# Nanobody substitutions against a type III secretion system chaperone

## The starting design and how it sits

The starting design is a 122-residue nanobody (VHH) modelled against an archaeal type III secretion system chaperone.

Target sequence: MLTLSIVDHIASLLDSVDIKYTREDNVLMMRWKTDHFEDLKIKIVTNKDESWAYIVAPFTNFYEVEETKRMKLAYDMLKESWKANGVKFAIDDDDDIIVIAETNDTDLTGEEVRTLVGHVVHACDTLWEIYPA

Starting binder: QVQLVESGGGSVQPGESLRLSCQASGRSVSELIMAWYRQAPGKQRELVARIYKGGGTRYGDSAWGRFTISRDNTRNTVYLQMTSLNVEDTAVYYCNGRLKNEAYPGDAVDYWGRGTQVTVSS

In silico complex, binder last:
Amino acid sequence: MLTLSIVDHIASLLDSVDIKYTREDNVLMMRWKTDHFEDLKIKIVTNKDESWAYIVAPFTNFYEVEETKRMKLAYDMLKESWKANGVKFAIDDDDDIIVIAETNDTDLTGEEVRTLVGHVVHACDTLWEIYPA
Amino acid sequence: QVQLVESGGGSVQPGESLRLSCQASGRSVSELIMAWYRQAPGKQRELVARIYKGGGTRYGDSAWGRFTISRDNTRNTVYLQMTSLNVEDTAVYYCNGRLKNEAYPGDAVDYWGRGTQVTVSS
């Protein structure tokens, strides 16, 4: 009679494709080594009613970027979002720069979750490349 | 549970300076996005200044160049230094602390002080 939450379901999918994660409450955390990151942190979270899952890599706050470089960064993020598959660059309600993929498909497979995570990982390396030096 | 207490409001003449303080309890101000908002009679509440956890700052249009937000982690206090005050700055000033909900993106908890009155008149 127990109904799995979307987070419980996604956790089982990560297990099914041997992706390592940790969990605290309704947050799943993964760590990745990429071309540009030694320890890229990616989390999976939901909205309140669990109708959506989000694969998110949070970065620094937009207002911690040097003021004269903010417009170019924002512009480049928009252009890269156009090119990216299944992932976007955004500034959230707290003005944090994020890379995010989203899904409302509660029947997705482990391979589909792996694909979404892959989109986020790749976009994070793109963000590193456009981030002001 | 976070509590925010503003102080430093009062009456001043145009051109004078005033410093508001917001003392927090329950959490460190370093764990929160701290901000000052104001509301003048007949107007909507508007952002005056915000300070992010990493020290970045954002100012509302009316405050730019004249007001400075700062944070003192030792005293667990956020300040708003206001200079070159004019009658249009008359408002109730509110301290805000925002705690991000790590489990539900876009869902944060806002804590509000009761406000402190600033009146600028000749």
């Amino acid at each position: 009679m127990l109904t799995l939450s979307i987070v419980d379901h996604i956790a089982s999918l990560l297990d099914s494709v041997d992706i390592k994660y940790t969990r605290e409450d309704n947050v799943l955390m993964m760590r990745w080594k990429t071309d540009h990151f030694e320890d890229l942190k990616i989390k999976i979270v939901t909205n309140k009613d669990e109708s959506w899952a989000y694969i998110v890599a949070p970065f620094t706050n937009f207002y911690e970027v040097e003021e004269t470089k903010r417009m170019k960064l924002a512009y480049d993020m928009l252009k890269e979002s156009w090119k990216a598959n299944g992932v976007k660059f955004a500034i959230d309600d707290d003005d944090d720069i994020i890379v995010i993929a989203e899904t409302n498909d509660t029947d997705l497979t482990g391979e589909e979750v792996r694909t979404l995570v892959g989109h986020v990982v790749h976009a994070c390396d793109t963000l590193w490349e456009i981030y002001p030096a | 549970q976070v509590q925010l207490v503003e102080s430093g409001g009062g009456s001043v003449q145009p051109g004078e300076s005033l410093r508001l303080s917001c003392q927090a309890s329950g959490r460190s101000v370093s764990e929160l996005i701290m901000a000052w908002y104001r509301q003048a009679p007949g107007k909507q509440r508007e952002l005056v200044a915000r300070i992010y956890k990493g020290g970045g700052t954002r100012y509302g249009d009316s405050a730019w160049g004249r007001f400075t937000i700062s944070r003192d982690n030792t005293r667990n206090t956020v300040y708003l230094q206001m200079t070159s005050l004019n009658v249009e700055d008359t408002a109730v000033y509110y301290c805000n602390g925002r705690l991000k909900n790590e489990a539900y993106p876009g869902d944060a908890v806002d804590y509000w002080g009761r406000g402190t009155q600033v009146t600028v008149s000749s």

Numbering is sequential along each chain and follows no antibody scheme. Target residues are always labelled as such, and all others are the binder's. Every structure and effect on binding here is a computed estimate, and none has been measured.

The binder engages through CDR2 and CDR3, with a small contribution from CDR1. At an acidic stretch of the target, Arg50 and Arg58 form salt bridges with target Asp95, Arg98 with target Asp94, and Lys100 with target Asp92 and Asp96. Tyr52 lies against target Asn61, Tyr63 and Asp95. Further along CDR3, Glu102 pairs with target Lys43, Pro105 rests on target Val45, and Tyr104 and Asp107 meet target Lys48.

## CDR3 along the target strands, and the acidic loop

Trial 1 | Glu102 to Ala | predicted affinity flag: down. The starting design, which is the first reference, has a salt bridge from Glu102 to target Lys43. Alanine has neither the charge nor the reach to keep it, and the variant has no reliable placement on the target. The pair probably helps anchor CDR3, and Glu102 stays.

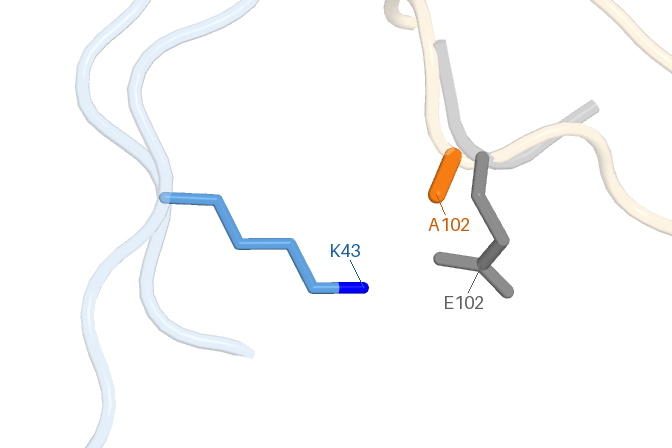
Glu102 to Ala beside target Lys43, with the old side chain gray, the new one orange and the target blue. These views use one predicted model apiece and draw its polar contacts as dashes; only those that persist from model to model count as bonds in the text.

Trial 2 combines Ile33 to Thr, Arg58 to Lys and Pro105 to Tyr. In a word, the prediction is better. Where proline rested on target Val45, Tyr105 lies against target Tyr54, Val56 and Ile100, and its backbone hydrogen-bonds to that of target Thr46. Tyrosine offers a broad ring for this hydrophobic surface and a backbone NH that proline lacks.

Thr33 turns a packing contact with target Asp94 into a hydrogen bond, while Lys58 gives up the arginine's hold on target Tyr63 and Asp95. Elsewhere, Lys53 and Arg98 gain salt bridges to target Asp96 and Asp93 respectively, Arg50 loses its bridge, and Tyr52 shifts from target Asn61 and Tyr63 to target Asp94. Tyr105 is a plausible contributor, but this trial cannot divide the credit. All three substitutions enter the reference.

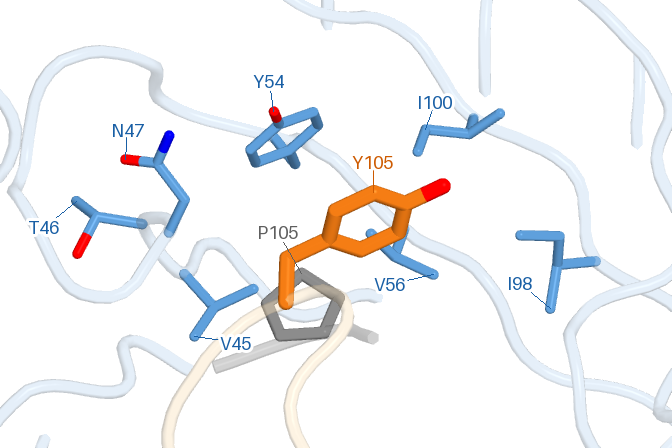
Pro105 to Tyr among target Val45, Thr46, Tyr54, Val56 and Ile100.

With Tyr105 to Glu in trial 3, predicted binding comes out far weaker than for the reference. No dependable pose remains. The likely cause is that a charged carboxylate replaces the ring covering target Tyr54, Val56 and Ile100. Tyr105 is retained.

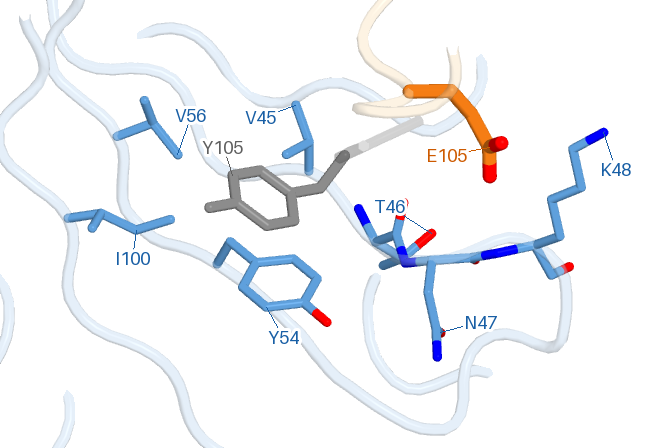
Tyr105 to Glu, with target Thr46, Tyr54, Val56 and Ile100.

Trial 4 | Tyr104 to Glu | predicted affinity flag: up. Tyrosine lies against target Asn47 and Lys48 in a loop, and glutamate keeps only the lysine contact. A negative charge may suit that neighbour, although no salt bridge appears. Across the interface, Arg50 regains target Asp95 and Tyr52 returns from target Asp94 to target Asn61 and Tyr63, while the Thr33 hydrogen bond and Lys53 bridge disappear. The gain may therefore be partly indirect. Glu104 joins the reference.

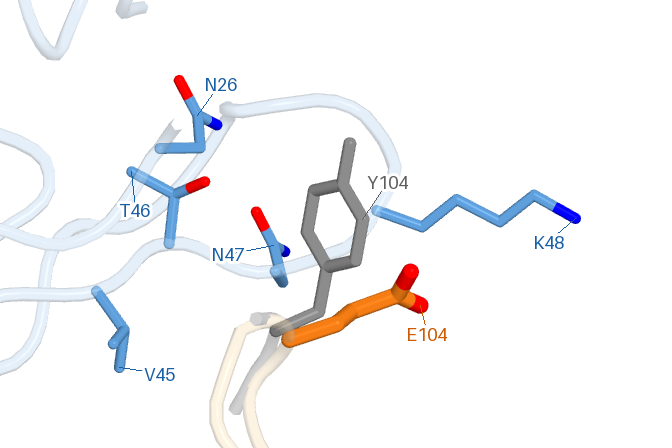
Tyr104 to Glu near target Asn26, Asn47 and Lys48.

Trial 5 makes Lys58 to Val, Ala103 to Phe and Tyr105 to Phe. In short, the prediction is much worse, and the binder cannot be placed with confidence. In the current reference, Lys58 does reach target Tyr63 and Asp95, so valine removes a salt bridge. Phe103 adds bulk where alanine just brushes target Val27 and Val45, and Phe105 drops a hydroxyl. Any of these could be responsible, and none is kept.

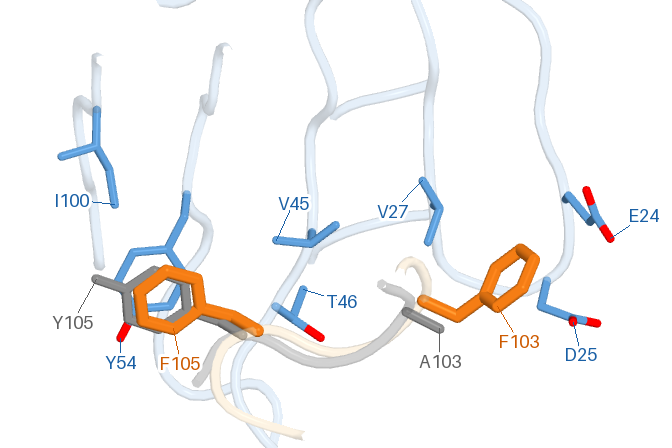
Tyr105 to Phe and Ala103 to Phe, with target Val27, Val45, Tyr54 and Ile100.

## CDR2 around target Tyr63 and Asp95

With Thr57 to Leu in trial 6, modelled binding is far weaker than for the reference. Thr57 only grazes target Tyr63, yet the leucine variant has no settled pose. The contacts do not explain a loss this large. Thr57 stays.

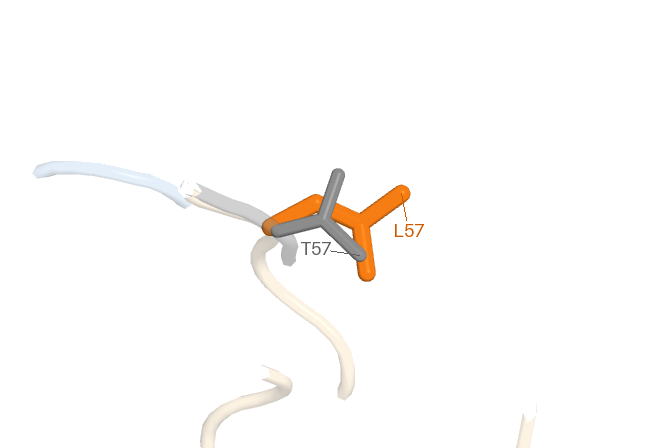
Thr57 to Leu, with the variant laid onto the earlier design's pose.

Trial 7 | Tyr52 to Ser, Lys100 to Phe, Glu104 to Asp | predicted affinity flag: sharply down. Serine removes the ring lying on target Asn61, Tyr63 and Asp95. Phenylalanine removes the charge that bridges target Asp92 and Asp96, and aspartate shortens the side chain touching target Lys48. No convincing complex forms, and the individual effects cannot be separated. The reference stands.

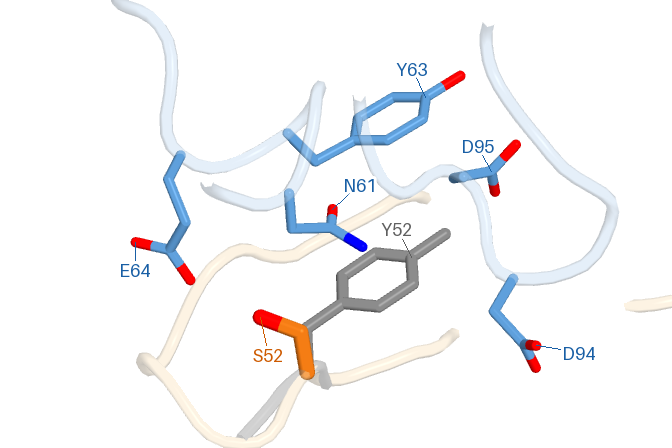
Tyr52 to Ser laid onto the earlier pose, with target Asn61, Tyr63 and Asp95.

Trial 8 changes only Tyr52 to Arg. Put briefly, the prediction is far worse. Tyr52 both packs against the target and hydrogen-bonds to target Asp95, and with arginine the placement becomes uncertain. Although the nearby loop is acidic, a flexible cation apparently cannot stand in for the flat ring and its hydroxyl. Tyr52 remains.

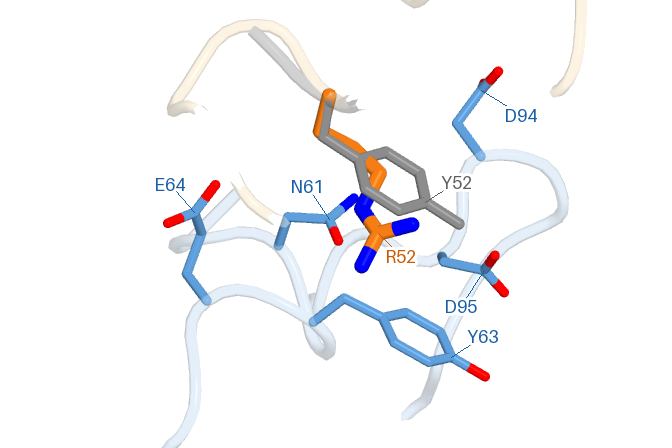
Tyr52 to Arg laid onto the earlier pose, near target Asn61, Tyr63, Asp94 and Asp95.

## The CDR3 tip and the charge pairs

With Tyr105 to Pro in trial 9, computed binding comes out far weaker than for the reference. Restoring the starting residue removes the ring that meets target Val45, Tyr54 and Ile100, and probably disrupts the backbone bond to target Thr46. No reliable pose survives. This isolated reversal shows that the reference depends on Tyr105, which stays.

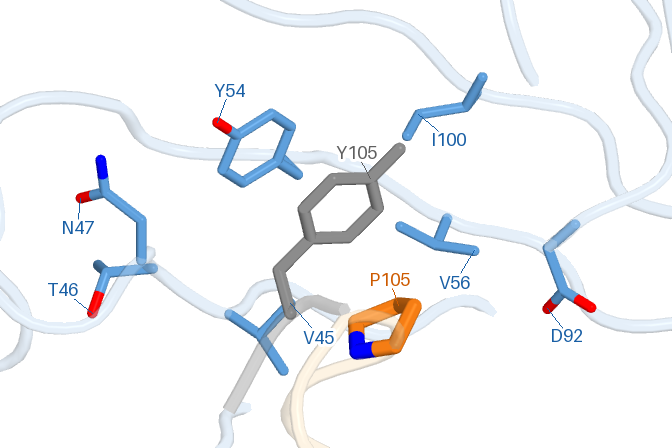
Tyr105 to Pro laid onto the earlier pose, with target Val45, Thr46, Tyr54 and Ile100.

Trial 10 | Thr57 to Val, Glu102 to Gln, Glu104 to Arg | predicted affinity flag: down. Val57 skims target Tyr63 as threonine does. Gln102 hydrogen-bonds to target Lys43 but loses the salt bridge. Arg104 still touches target Lys48, adds a hydrogen bond to its backbone and pairs with target Glu50. Lys100 also gains a bridge to target Asp94, and Tyr105 reaches target Ile98. Added contacts thus need not improve a design. The lost charge at 102 may matter, as trial 1 suggests, but it is not isolated here. The set is dropped.

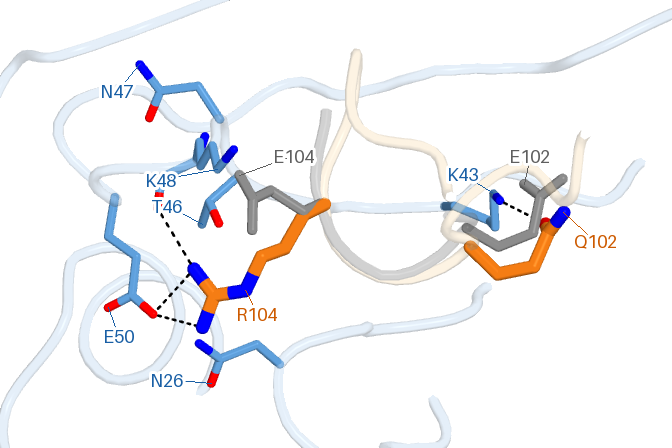
Glu104 to Arg and Glu102 to Gln, with target Lys43, Lys48 and Glu50.

Trial 11 is Arg50 to Gln, and the one-word prediction is worse. Neutral glutamine loses the salt bridge to target Asp95 and finds no lasting partner. Tyr52 also loses its hydrogen bond to that aspartate and its packing on target Asn61 and Tyr63. New contacts from Thr33 and Lys53 to the acidic stretch do not compensate. Arg50, which may help seat CDR2 as a whole, is retained.

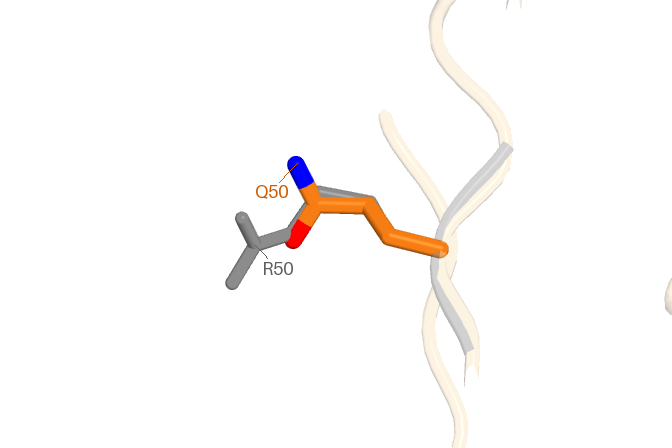
Arg50 to Gln, with the old binder laid onto the new pose.

With Tyr105 to Ser in trial 12, expected binding is far weaker than for the reference. Serine could in principle keep the backbone bond to target Thr46, but it is too small to cover target Val45, Tyr54 and Ile100, and the complex is poorly defined. Together with the glutamate and proline results, this points to a need for the ring. The reference is unchanged.

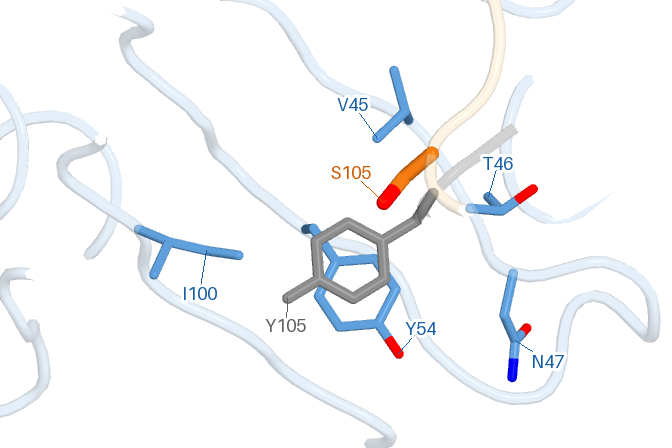
Tyr105 to Ser beside target Val45, Thr46, Tyr54 and Ile100.

## Small residues near target Glu64 and Val27

Trial 13 | Gly54 to Asn | predicted affinity flag: down. Gly54 in CDR2 hardly reaches target Glu64, which sits in a helix. Asparagine packs against that glutamate and hydrogen-bonds to it, but neighbouring Gly55 loses its backbone bond to the same residue. The exchange appears unfavorable and is not kept.

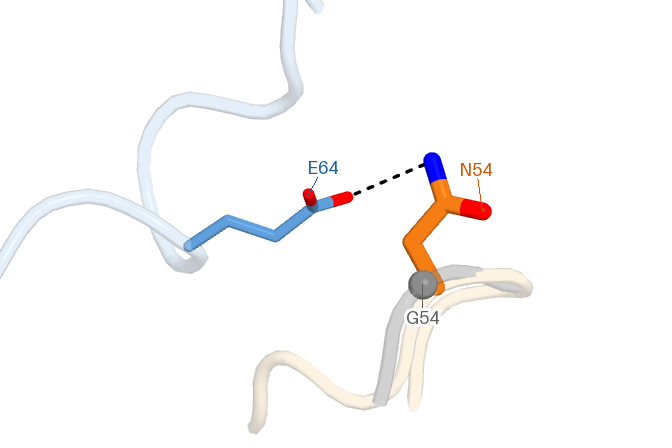
Gly54 to Asn next to target Glu64.

Trial 14 takes Ala103 to Thr. Summed up, the prediction is much worse. Alanine makes only glancing contact with target Val27 and Val45, and the threonine variant has no trustworthy pose. A branched, polar side chain may crowd this spot or alter the shape of CDR3, though the contacts do not settle the cause. Ala103 stays.

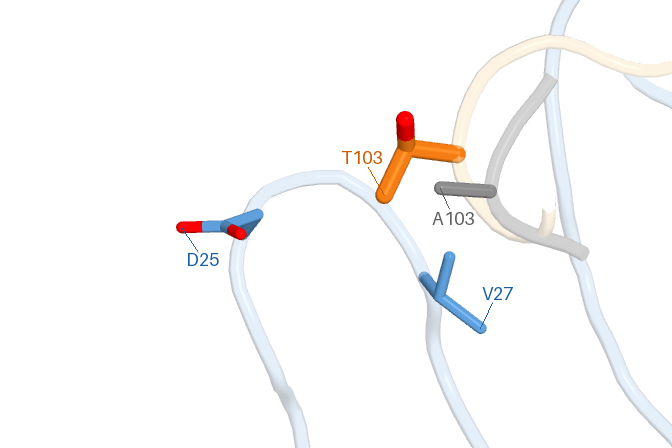
Ala103 to Thr near target Asp25 and Val27.

With Gly54 to Ala in trial 15, predicted binding comes out stronger than for the reference. The added methyl turns a marginal touch on target Glu64 into packing, with nothing lost elsewhere. Unlike asparagine, alanine seems small enough to fill the space while leaving the Gly55 backbone bond intact. Ala54 enters the reference.

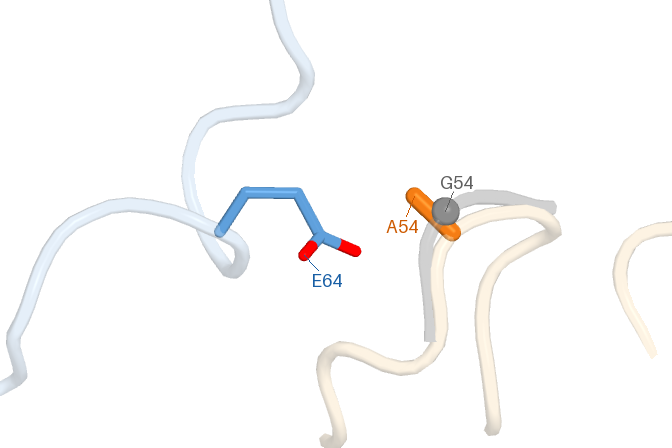
Gly54 to Ala next to target Glu64.

## The acidic loop, the CDR2 turn and CDR3

Trial 16 | Arg98 to Glu | predicted affinity flag: sharply down. Arg98 lies against target Asp94 and forms a salt bridge with it. Glutamate brings a negative charge toward a run of aspartates, and repulsion is the likely reason that no clear binding mode remains. Arg98 is kept.

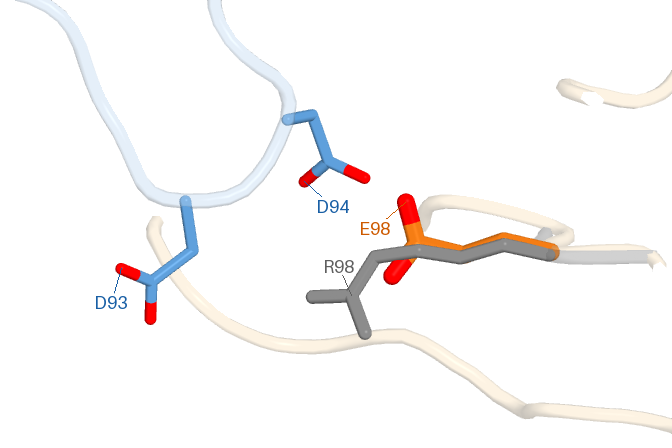
Arg98 to Glu laid onto the earlier pose, with target Asp93 and Asp94.

Trial 17 combines Gly55 to Asp, Gly56 to Lys and Glu104 to Met. In a word, the prediction is worse. Both glycines make backbone hydrogen bonds to target Glu64, and neither replacement does. Asp55 has no consistent contact, while Lys56 rests on target Tyr63 and Glu64. Met104 touches target Asn47 as well as target Lys48, but is uncharged. The lost backbone bonds or the altered charges could explain the decline, and the reference stands.

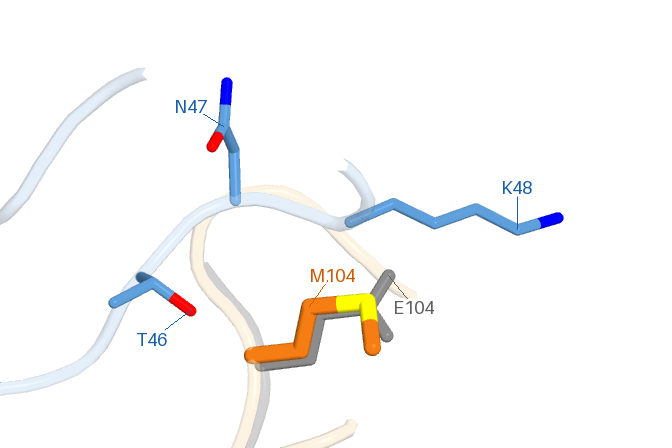
Glu104 to Met beside target Thr46, Asn47 and Lys48.

With Glu102 to Gln, Glu104 to Asp and Tyr105 to Phe in trial 18, modelled binding comes out far weaker than for the reference. Each substitution is conservative, yet together they leave no credible pose. They remove the charge facing target Lys43, shorten the reach to target Lys48 and strip the hydroxyl from the ring on target Tyr54 and Ile100. None is tested alone, so the cause stays open, and none is carried forward.

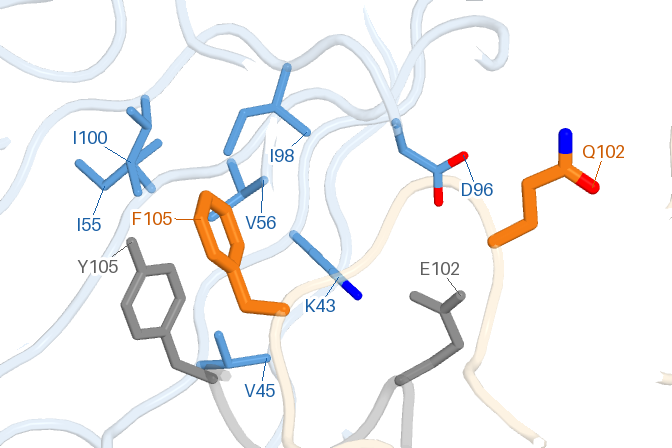
Tyr105 to Phe and Glu102 to Gln laid onto the earlier pose, with target Lys43, Val45, Val56 and Ile100.

## The whole interface

The best design is the reference from trial 15, carrying Ile33 to Thr, Gly54 to Ala, Arg58 to Lys, Tyr104 to Glu and Pro105 to Tyr. Its predicted binding is far better than that of the start, and its interface is modelled with moderate confidence.

Final binder: QVQLVESGGGSVQPGESLRLSCQASGRSVSELTMAWYRQAPGKQRELVARIYKAGGTKYGDSAWGRFTISRDNTRNTVYLQMTSLNVEDTAVYYCNGRLKNEAEYGDAVDYWGRGTQVTVSS

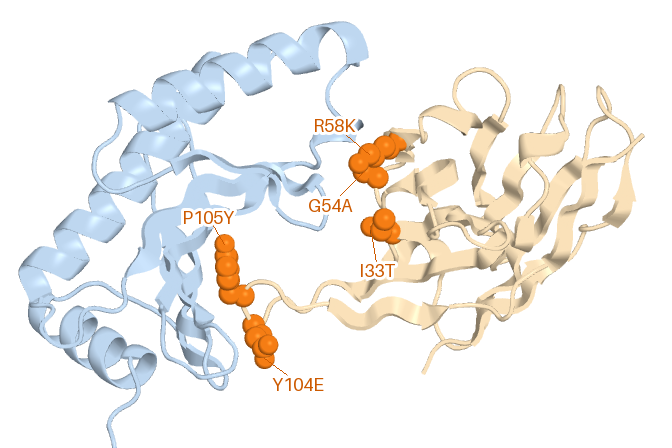
The final complex, with the target pale blue, the binder pale orange and side chains that differ from the start as orange spheres.

The predictions favor positive side chains facing the target's acidic stretch: Arg50 and Lys58 at target Asp95, Arg98 at target Asp94, and Lys100 at target Asp92 and Asp96. Opposite target Lys43 and Lys48, they favor glutamates at 102 and 104. Tyrosines supply the main packing, with Tyr52 on target Asn61, Tyr63 and Asp95, and Tyr105 on target Tyr54 and Ile100 while its backbone pairs with target Thr46. Small residues suit position 103 and the CDR2 turn, where Ala54, Gly55 and Gly56 hold target Glu64.

The predictions disfavor neutralizing or reversing the salt bridges at 50, 98 and 102, replacing either tyrosine with a non-aromatic residue, and trading backbone hydrogen bonds for side-chain contacts. They also warn against treating lightly touching positions as free space, since leucine at 57 and threonine at 103 each carry a large predicted cost.